Scientist: The target is a DUF2922 domain-containing protein from Marinilactibacillus: MSTTLELRFKTGEGKSKTLGISQPVMGLDSEVVEAAMQKVVDQNMFEKEGVNLFESIKGARYVTRTVDELFETE

The starting antibody Fv, numbered sequentially along each chain, is: VH: QVQLQESGGDLVKPGGSLRLSCAASGFTFSSYDMNWVRQAPGKGLEWLSSIDAESGATNYADSVKGRFTISRDNAKNSLYLQMNSLRAEDTAVYYCARDKDPDPWVDTLAYWGQGTLVTVSS VL: QSALTQPPSASGSPGQSVTISCTGTSSDDILYFYVSWYQQHPGKAPKLMIYEDSQRPSGVPDRFSGSKSGNTASLTVSGLQAEDEADYFCSSDTMDNELVFGGGTKLTVL

The predicted pose of the binder on its target:
Amino acid sequence: MSTTLELRFKTGEGKSKTLGISQPVMGLDSEVVEAAMQKVVDQNMFEKEGVNLFESIKGARYVTRTVDELFETE
Amino acid sequence: QVQLQESGGDLVKPGGSLRLSCAASGFTFSSYDMNWVRQAPGKGLEWLSSIDAESGATNYADSVKGRFTISRDNAKNSLYLQMNSLRAEDTAVYYCARDKDPDPWVDTLAYWGQGTLVTVSS
Amino acid sequence: QSALTQPPSASGSPGQSVTISCTGTSSDDILYFYVSWYQQHPGKAPKLMIYEDSQRPSGVPDRFSGSKSGNTASLTVSGLQAEDEADYFCSSDTMDNELVFGGGTKLTVL
């Protein structure tokens, strides 16, 4: 079972940029996640050719994948 | 079944222009982001450009920004690449590719056309 | 030009396992991004084999597996078969780019 916290931003050119956090802290409230993402936006530390890579918040989600192995042979 | 078919590849001289087309069928074209990828003979893959289904927002690799223009016509189920100021290093097979899902959080190029060859030579 | 780093070649005998690495560079770090893997036979378009680090599309055999640890992704082909002889490319988003491919690995089945 693996879980990734996906953080989706909009760039200054209107495209999406998504960061995936492996082995995230589980059970975070949406307000906590949004506040952390807003700090990334407010820091404005990431630009390419004058385009802000993290202009605004677009969304966040936990994605969990599981494997239920029925059998495996050698 | 999803089908993508590129056309318009040709022999052109340096400094010339060429317009590639990609005809799509078997899916709701207007729902999916579309991409162009190229591969020089005997070389690896290079992503060139994308265009969003909903917003129409575009992006370009640095190698082609300012020279190439991606566009789409949802009524004709067609994707286009206008290539200007062509150089010898633009010689490649050009593929159109569709993202895996509508409204993708990440680019995943699940469906590809057969490619069309562009040769830029004196 | 920046590309993800892959070994140029890999090889294995039928029935063995081979692992192909894909490592981000200082300009194209993949730590926070999903990696996909593509297989390409000569004269053919690439085929998606792995997406979101480890997920297989329908129709891809389970002997193909993917993983990522830190800035390095891995494609493992177990039970190697002759038809697995092909070029393999990783891809990812990065901070500066929407989509970057690795340089490719030619897999030879001995």

Colleague: All structures and outcomes here come from computation, not experiment.

Scientist: Does heavy-chain p.Ser50Asp with p.Pro104Ala compromise recognition of the target?

Colleague: Yes, predicted recognition suffers badly. Asp50 turns a hydrogen bond to target Lys15 into a salt bridge, and Ala104 keeps the backbone bond to target Arg8. However, light-chain Glu98 loses its own Lys15 bridge, and light-chain Met95 its bond to target Lys17. The starting antibody remains the working design.

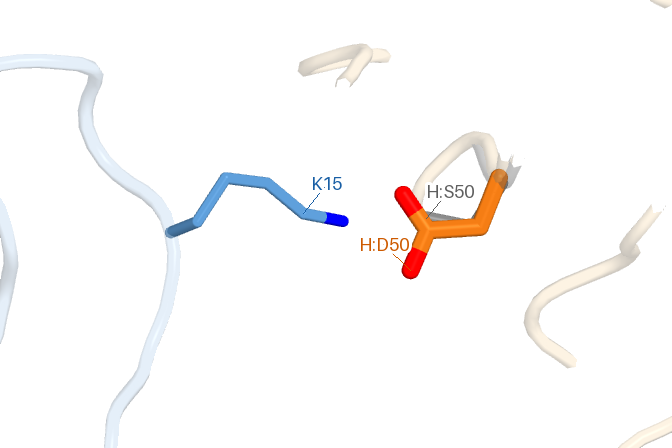
Heavy-chain p.Ser50Asp beside target Lys15, with the old side chain gray, the new orange and the target blue. Throughout, dashed lines are the polar contacts of just the one model drawn; the description keeps to bonds found in a majority of the models.

Scientist: Is the binder worse after heavy-chain p.Val106Thr and light-chain p.Tyr34Asn?

Colleague: Yes, it is predicted to bind worse. Thr106 still rests on target Thr18, but the shorter Asn34 loses tyrosine's packing and hydrogen bond with target Glu6.

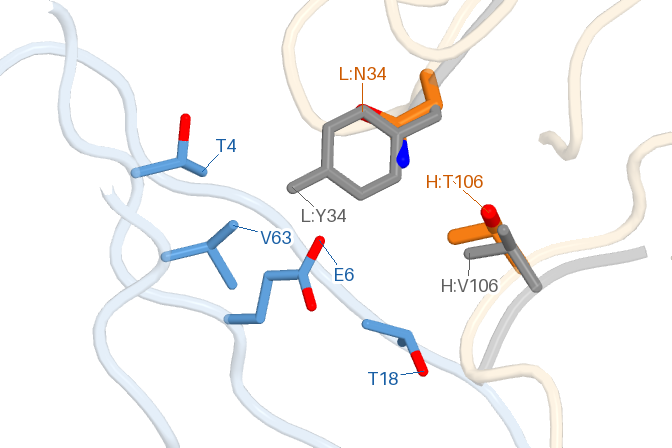
Light-chain p.Tyr34Asn and heavy-chain p.Val106Thr near target Glu6 and Thr18.

Scientist: I only have budget for improved binding. Do light-chain p.Phe33Ile, p.Tyr34Asn and p.Glu98Phe qualify?

Colleague: They don't; predicted binding drops sharply. The pose shifts, Ile33 leaves target Lys17 and Leu19 for Gly20, and Asn34 only grazes target Glu6. Phe98 lies against target Lys15 but cannot replace glutamate's salt bridge.

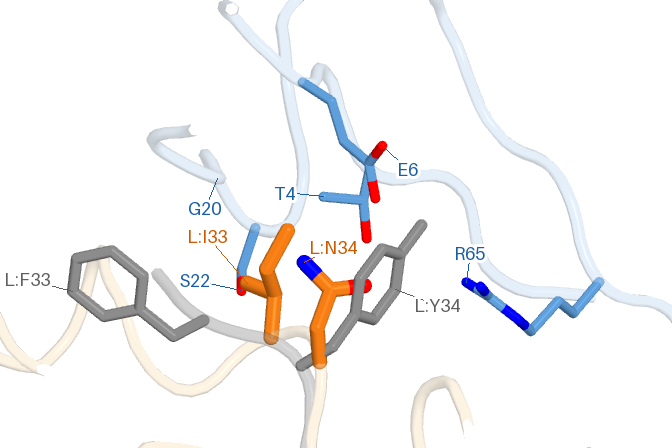
Light-chain p.Phe33Ile and p.Tyr34Asn near target Glu6 and Gly20, with the old binder overlaid on the new pose.

Scientist: Do heavy-chain p.Ser50Asp and p.Asp52Leu with light-chain p.Asn97Lys compromise recognition?

Colleague: No, predicted recognition improves, making this the working design. Leu52 gives up a salt bridge to target Lys15, but heavy-chain Asp50 and Asp107 each gain one, perhaps accommodating that charge better. Lys97 keeps the backbone bond to target Lys17 and loses the hydrogen bond to Lys48. No single mutation can take the credit.

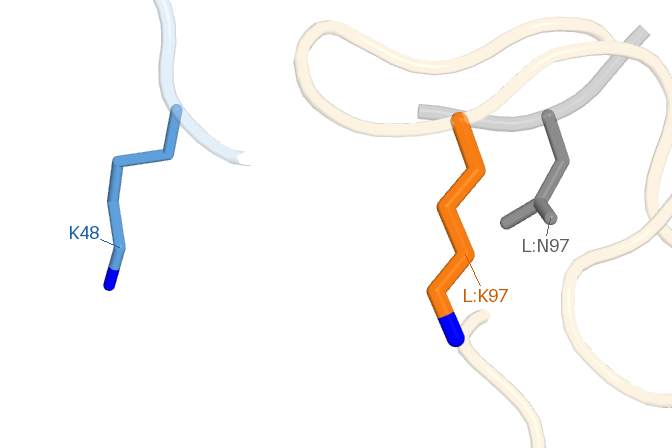
Light-chain p.Asn97Lys beside target Lys48.

Scientist: Is binding worse than the new working design's after heavy-chain p.Thr58Gly and light-chain p.Tyr32Phe?

Colleague: No, modelled binding is about the same, so neither is kept. Position 58 only brushes target Glu13 either way. Phe32 preserves the packing against target Leu19 and Ile21 and the backbone bond to Gly20, suggesting the hydroxyl is dispensable.

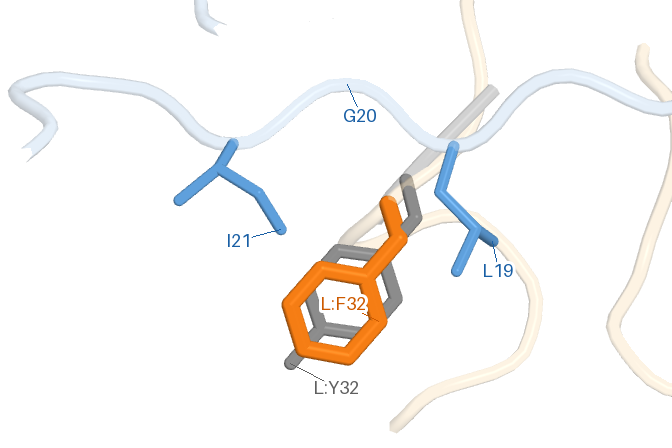
Light-chain p.Tyr32Phe beside target Leu19, Gly20 and Ile21.

Scientist: Do heavy-chain p.Asp107Lys and light-chain p.Tyr32Ser earn a place in my budget?

Colleague: They don't; predicted binding falls steeply. Reversing the charge at 107 removes a salt bridge to target Lys15. Little Ser32 holds the backbone bond to target Gly20 but loses the packing against Leu19 and Ile21.

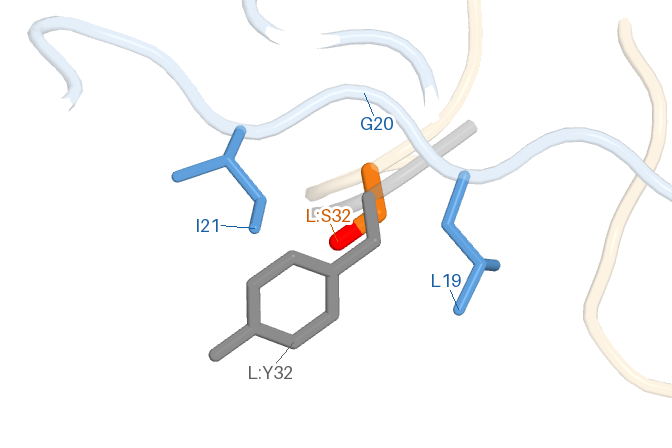
Light-chain p.Tyr32Ser beside target Leu19, Gly20 and Ile21.

Scientist: Does recognition suffer with heavy-chain p.Asp107Glu and light-chain p.Asp93Thr?

Colleague: Yes, it is predicted to suffer. Glu107 retains the bridge to target Lys15, and Thr93 turns a glancing contact with target Lys17 into a hydrogen bond, so the contacts don't explain the decline.

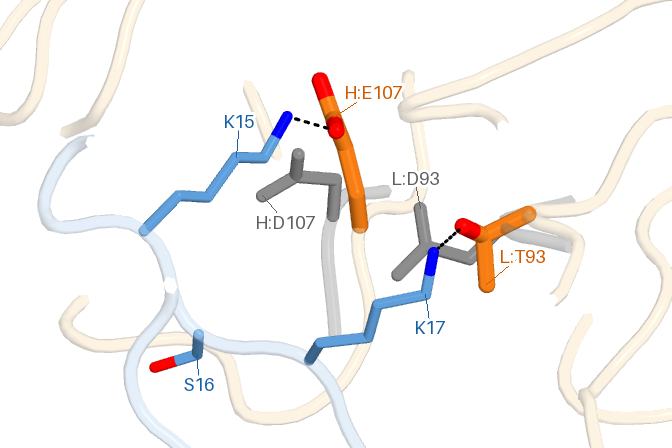
Heavy-chain p.Asp107Glu and light-chain p.Asp93Thr near target Lys15 and Lys17.

Scientist: Is it a worse binder with heavy-chain p.Asp50Asn plus light-chain p.Tyr34Phe and p.Asp93Glu?

Colleague: Yes, computed binding is weaker. Neutral Asn50 loses the bridge to target Lys15, and Phe34 packs more broadly but cannot hydrogen-bond to target Glu6. A new bridge from Glu93 to target Lys17 apparently doesn't compensate.

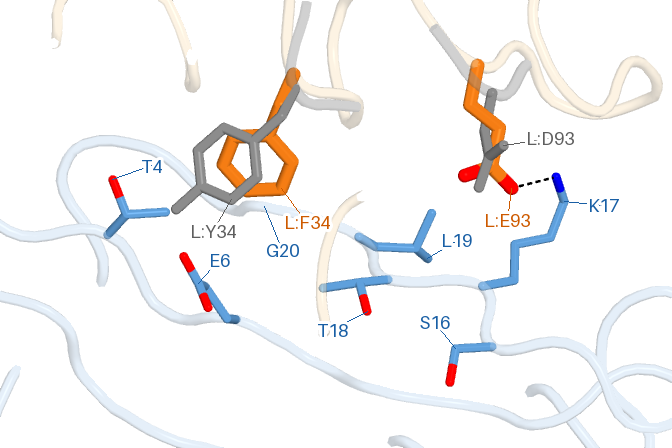
Light-chain p.Tyr34Phe and p.Asp93Glu near target Glu6 and Lys17.

Scientist: Does heavy-chain p.Leu52Tyr with light-chain p.Tyr32Trp and p.Glu98Gln qualify as an improvement?

Colleague: It doesn't; expected binding goes far down. Tyr52 gains packing and a hydrogen bond to target Ser16's backbone, but Trp32 loses target Ile21. Gln98 still touches target Lys15, without the charge for a salt bridge.

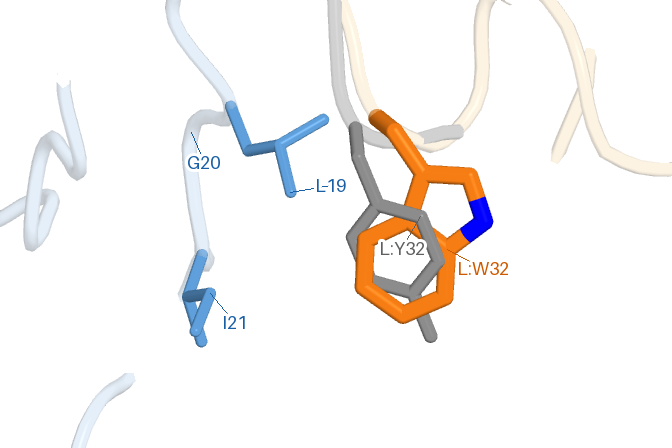
Light-chain p.Tyr32Trp beside target Leu19, Gly20 and Ile21.

Scientist: Do light-chain p.Phe33Tyr, p.Asp93Arg and p.Asp96Asn compromise recognition?

Colleague: Yes, severely, the predictions say. Arg93 puts a positive charge beside target Lys15 and Lys17, where repulsion is likely. Tyr33 loses contact with target Thr18, while position 96 stays peripheral.

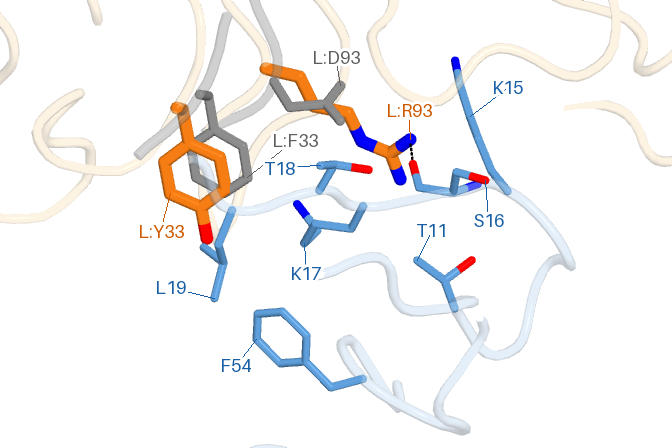
Light-chain p.Phe33Tyr and p.Asp93Arg near target Lys15, Lys17 and Thr18.

Scientist: Is binding worse after heavy-chain p.Pro104Trp with light-chain p.Tyr34Ser and p.Glu98Val?

Colleague: Yes, it is predicted to be far worse. The original residues bond to target Arg8, Glu6 and Lys15, respectively. This trial yields no reliable model of the complex, so the new contacts are unknown.

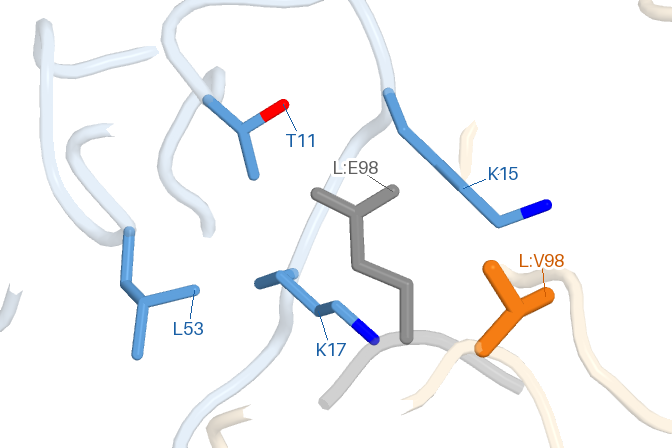
Light-chain p.Glu98Val with target Lys15, Lys17 and Leu53.

Scientist: Are heavy-chain p.Pro104Glu and p.Trp105Gln with light-chain p.Asp93Gln worth funding?

Colleague: They aren't; predicted binding plummets. Trp105 spreads across target Glu6, Arg8, Gly59, Ala60 and Arg61, whereas glutamine finds no lasting contact. Glu104 loses the backbone bond to target Arg8, and heavy-chain Asp103 its bridge there. Gln93 does gain a bond to target Ser16's backbone.

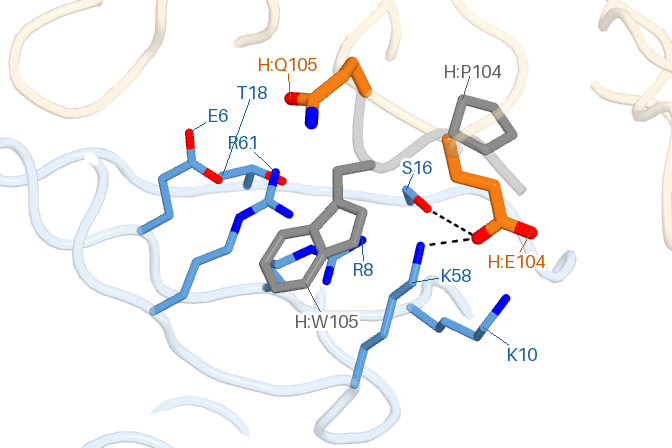
Heavy-chain p.Trp105Gln and p.Pro104Glu near target Glu6, Arg8 and Arg61.

Scientist: Is recognition compromised by light-chain p.Phe33Asn, p.Glu52Gln and p.Asp93Ile?

Colleague: Yes, modelled recognition is much poorer. Asn33 trades aromatic packing along target Lys17, Thr18 and Leu19 for a hydrogen bond to Lys17. Gln52 reduces the salt bridge with target Arg65 to a hydrogen bond, and position 93 remains marginal.

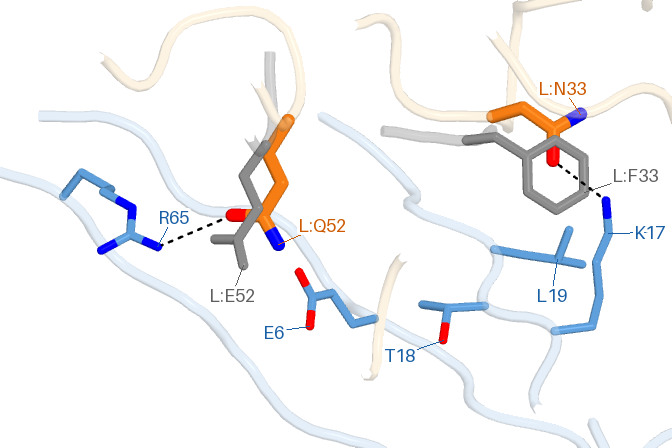
Light-chain p.Phe33Asn and p.Glu52Gln near target Lys17, Leu19 and Arg65.

Scientist: Do heavy-chain p.Leu52Val and p.Pro104Ser make a worse binder?

Colleague: Yes, predicted binding weakens. Val52 loses leucine's faint contact with target Gly14 and Lys15, and Ser104 loses the backbone bond to target Arg8. Proline's rigidity may help shape this loop.

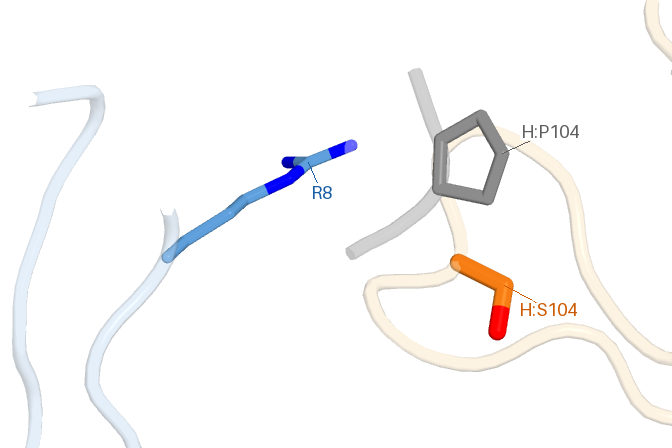
Heavy-chain p.Pro104Ser beside target Arg8.

Scientist: Does heavy-chain p.Glu54Asp with light-chain p.Tyr34Ala and p.Asp93Gly qualify for my budget?

Colleague: It doesn't; computed binding goes down. Positions 54 and 93 make little or no contact before or after, so the likeliest cost is losing Tyr34's packing and hydrogen bond with target Glu6.

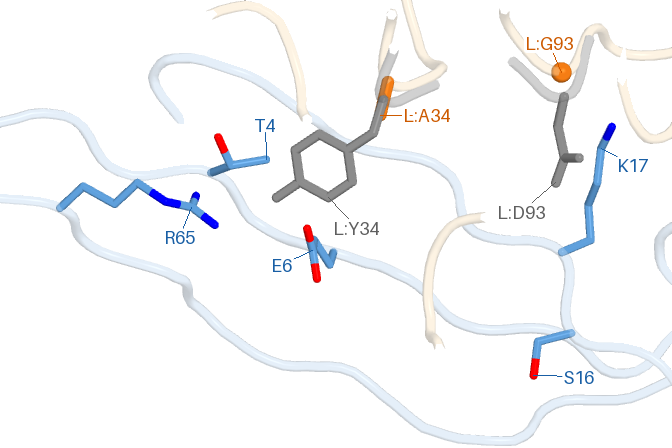
Light-chain p.Tyr34Ala and p.Asp93Gly near target Glu6 and Lys17.

Scientist: Do light-chain p.Phe33Ile and p.Thr94Ile impair recognition?

Colleague: Yes, the predicted loss is large. Ile94 keeps the backbone bond to target Lys17, but Ile33 merely skims target Thr18 and Leu19, and light-chain Tyr32 slips off target Ile21. A flat ring probably fits this strand better than a branched side chain.

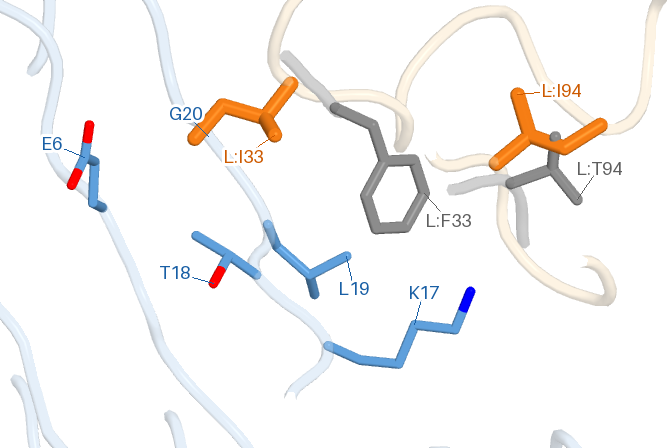
Light-chain p.Phe33Ile and p.Thr94Ile near target Lys17, Thr18 and Leu19.

Scientist: Is the binder worse after heavy-chain p.Thr58Glu and p.Trp105Met with light-chain p.Leu31Gly?

Colleague: Yes, it is expected to bind much worse. Positions 58 and 31 stay at the fringe. Met105 keeps the backbone bond to target Thr18 but none of tryptophan's packing, and heavy-chain Asp103 and Pro104 lose their bonds to target Arg8. Hydrophobicity alone seems insufficient here.

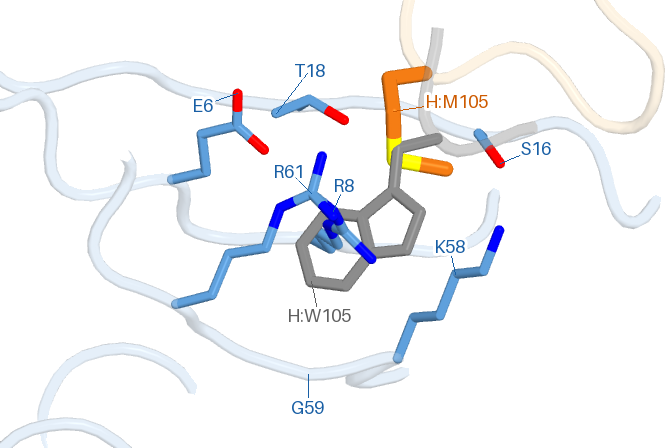
Heavy-chain p.Trp105Met near target Glu6, Arg8, Thr18 and Arg61.

Scientist: Would light-chain p.Tyr32Leu and p.Lys97Pro qualify for funding?

Colleague: They qualify; predicted binding goes up, and both join the working design. Leu32 keeps the backbone bond to target Gly20 but loses the Leu19 and Ile21 packing. Pro97 exchanges a backbone bond to target Lys17 for packing against Lys48, Glu49, Val51 and Leu53. Light-chain Asp28 also gains a bridge to target Lys48, and light-chain Asp93 a backbone bond to target Lys17. Engaging the target's Lys48 loop plausibly helps, though neither mutation is tested alone.

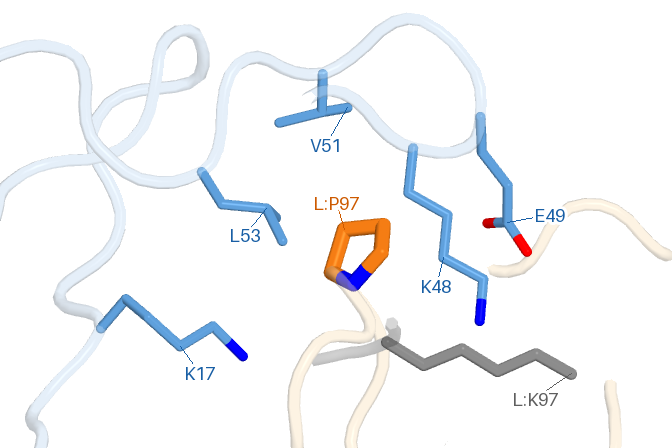
Light-chain p.Lys97Pro near target Lys48, Glu49, Val51 and Leu53.

Scientist: Which design is best overall?

Colleague: That one, carrying heavy-chain p.Ser50Asp and p.Asp52Leu with light-chain p.Tyr32Leu and p.Asn97Pro. It has a confidently modelled interface and is predicted to bind better than the start: VH: QVQLQESGGDLVKPGGSLRLSCAASGFTFSSYDMNWVRQAPGKGLEWLSDILAESGATNYADSVKGRFTISRDNAKNSLYLQMNSLRAEDTAVYYCARDKDPDPWVDTLAYWGQGTLVTVSS VL: QSALTQPPSASGSPGQSVTISCTGTSSDDILLFYVSWYQQHPGKAPKLMIYEDSQRPSGVPDRFSGSKSGNTASLTVSGLQAEDEADYFCSSDTMDPELVFGGGTKLTVL

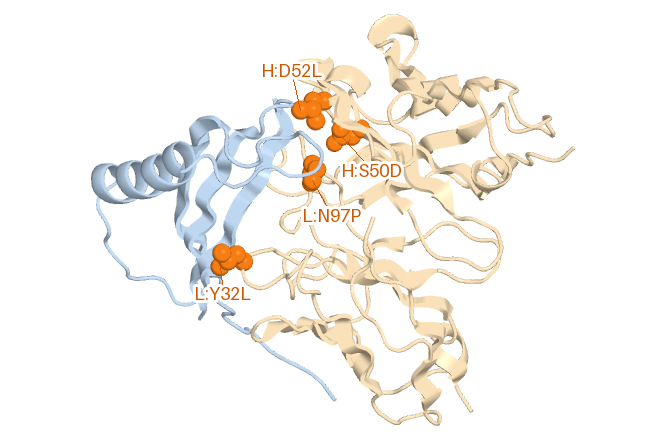
The final complex, with the target pale blue, the binder pale orange and changed side chains as orange spheres.

Scientist: What does this target want from a binder?

Colleague: The predictions favor aromatics against its strands: heavy-chain Trp105 over target Glu6, Arg8 and Gly59 through Arg61, light-chain Phe33 on target Lys17 and Leu19, and light-chain Tyr34 hydrogen-bonded to target Glu6. Light-chain position 32 bonds through its backbone and can do without a ring.

They also favor acids facing the target's basic residues: heavy-chain Asp50 and Asp107 at Lys15, heavy-chain Asp103 at Arg8, light-chain Glu52 at Arg65, and light-chain Asp28 and Asp96 at Lys48. Proline appears to suit heavy-chain 104 and light-chain 97.

Because every trial combines mutations, these preferences are inferences. Still, the predictions argue against replacing those aromatics or heavy-chain Pro104, neutralizing light-chain Glu98, or pointing positive side chains at target Lys15.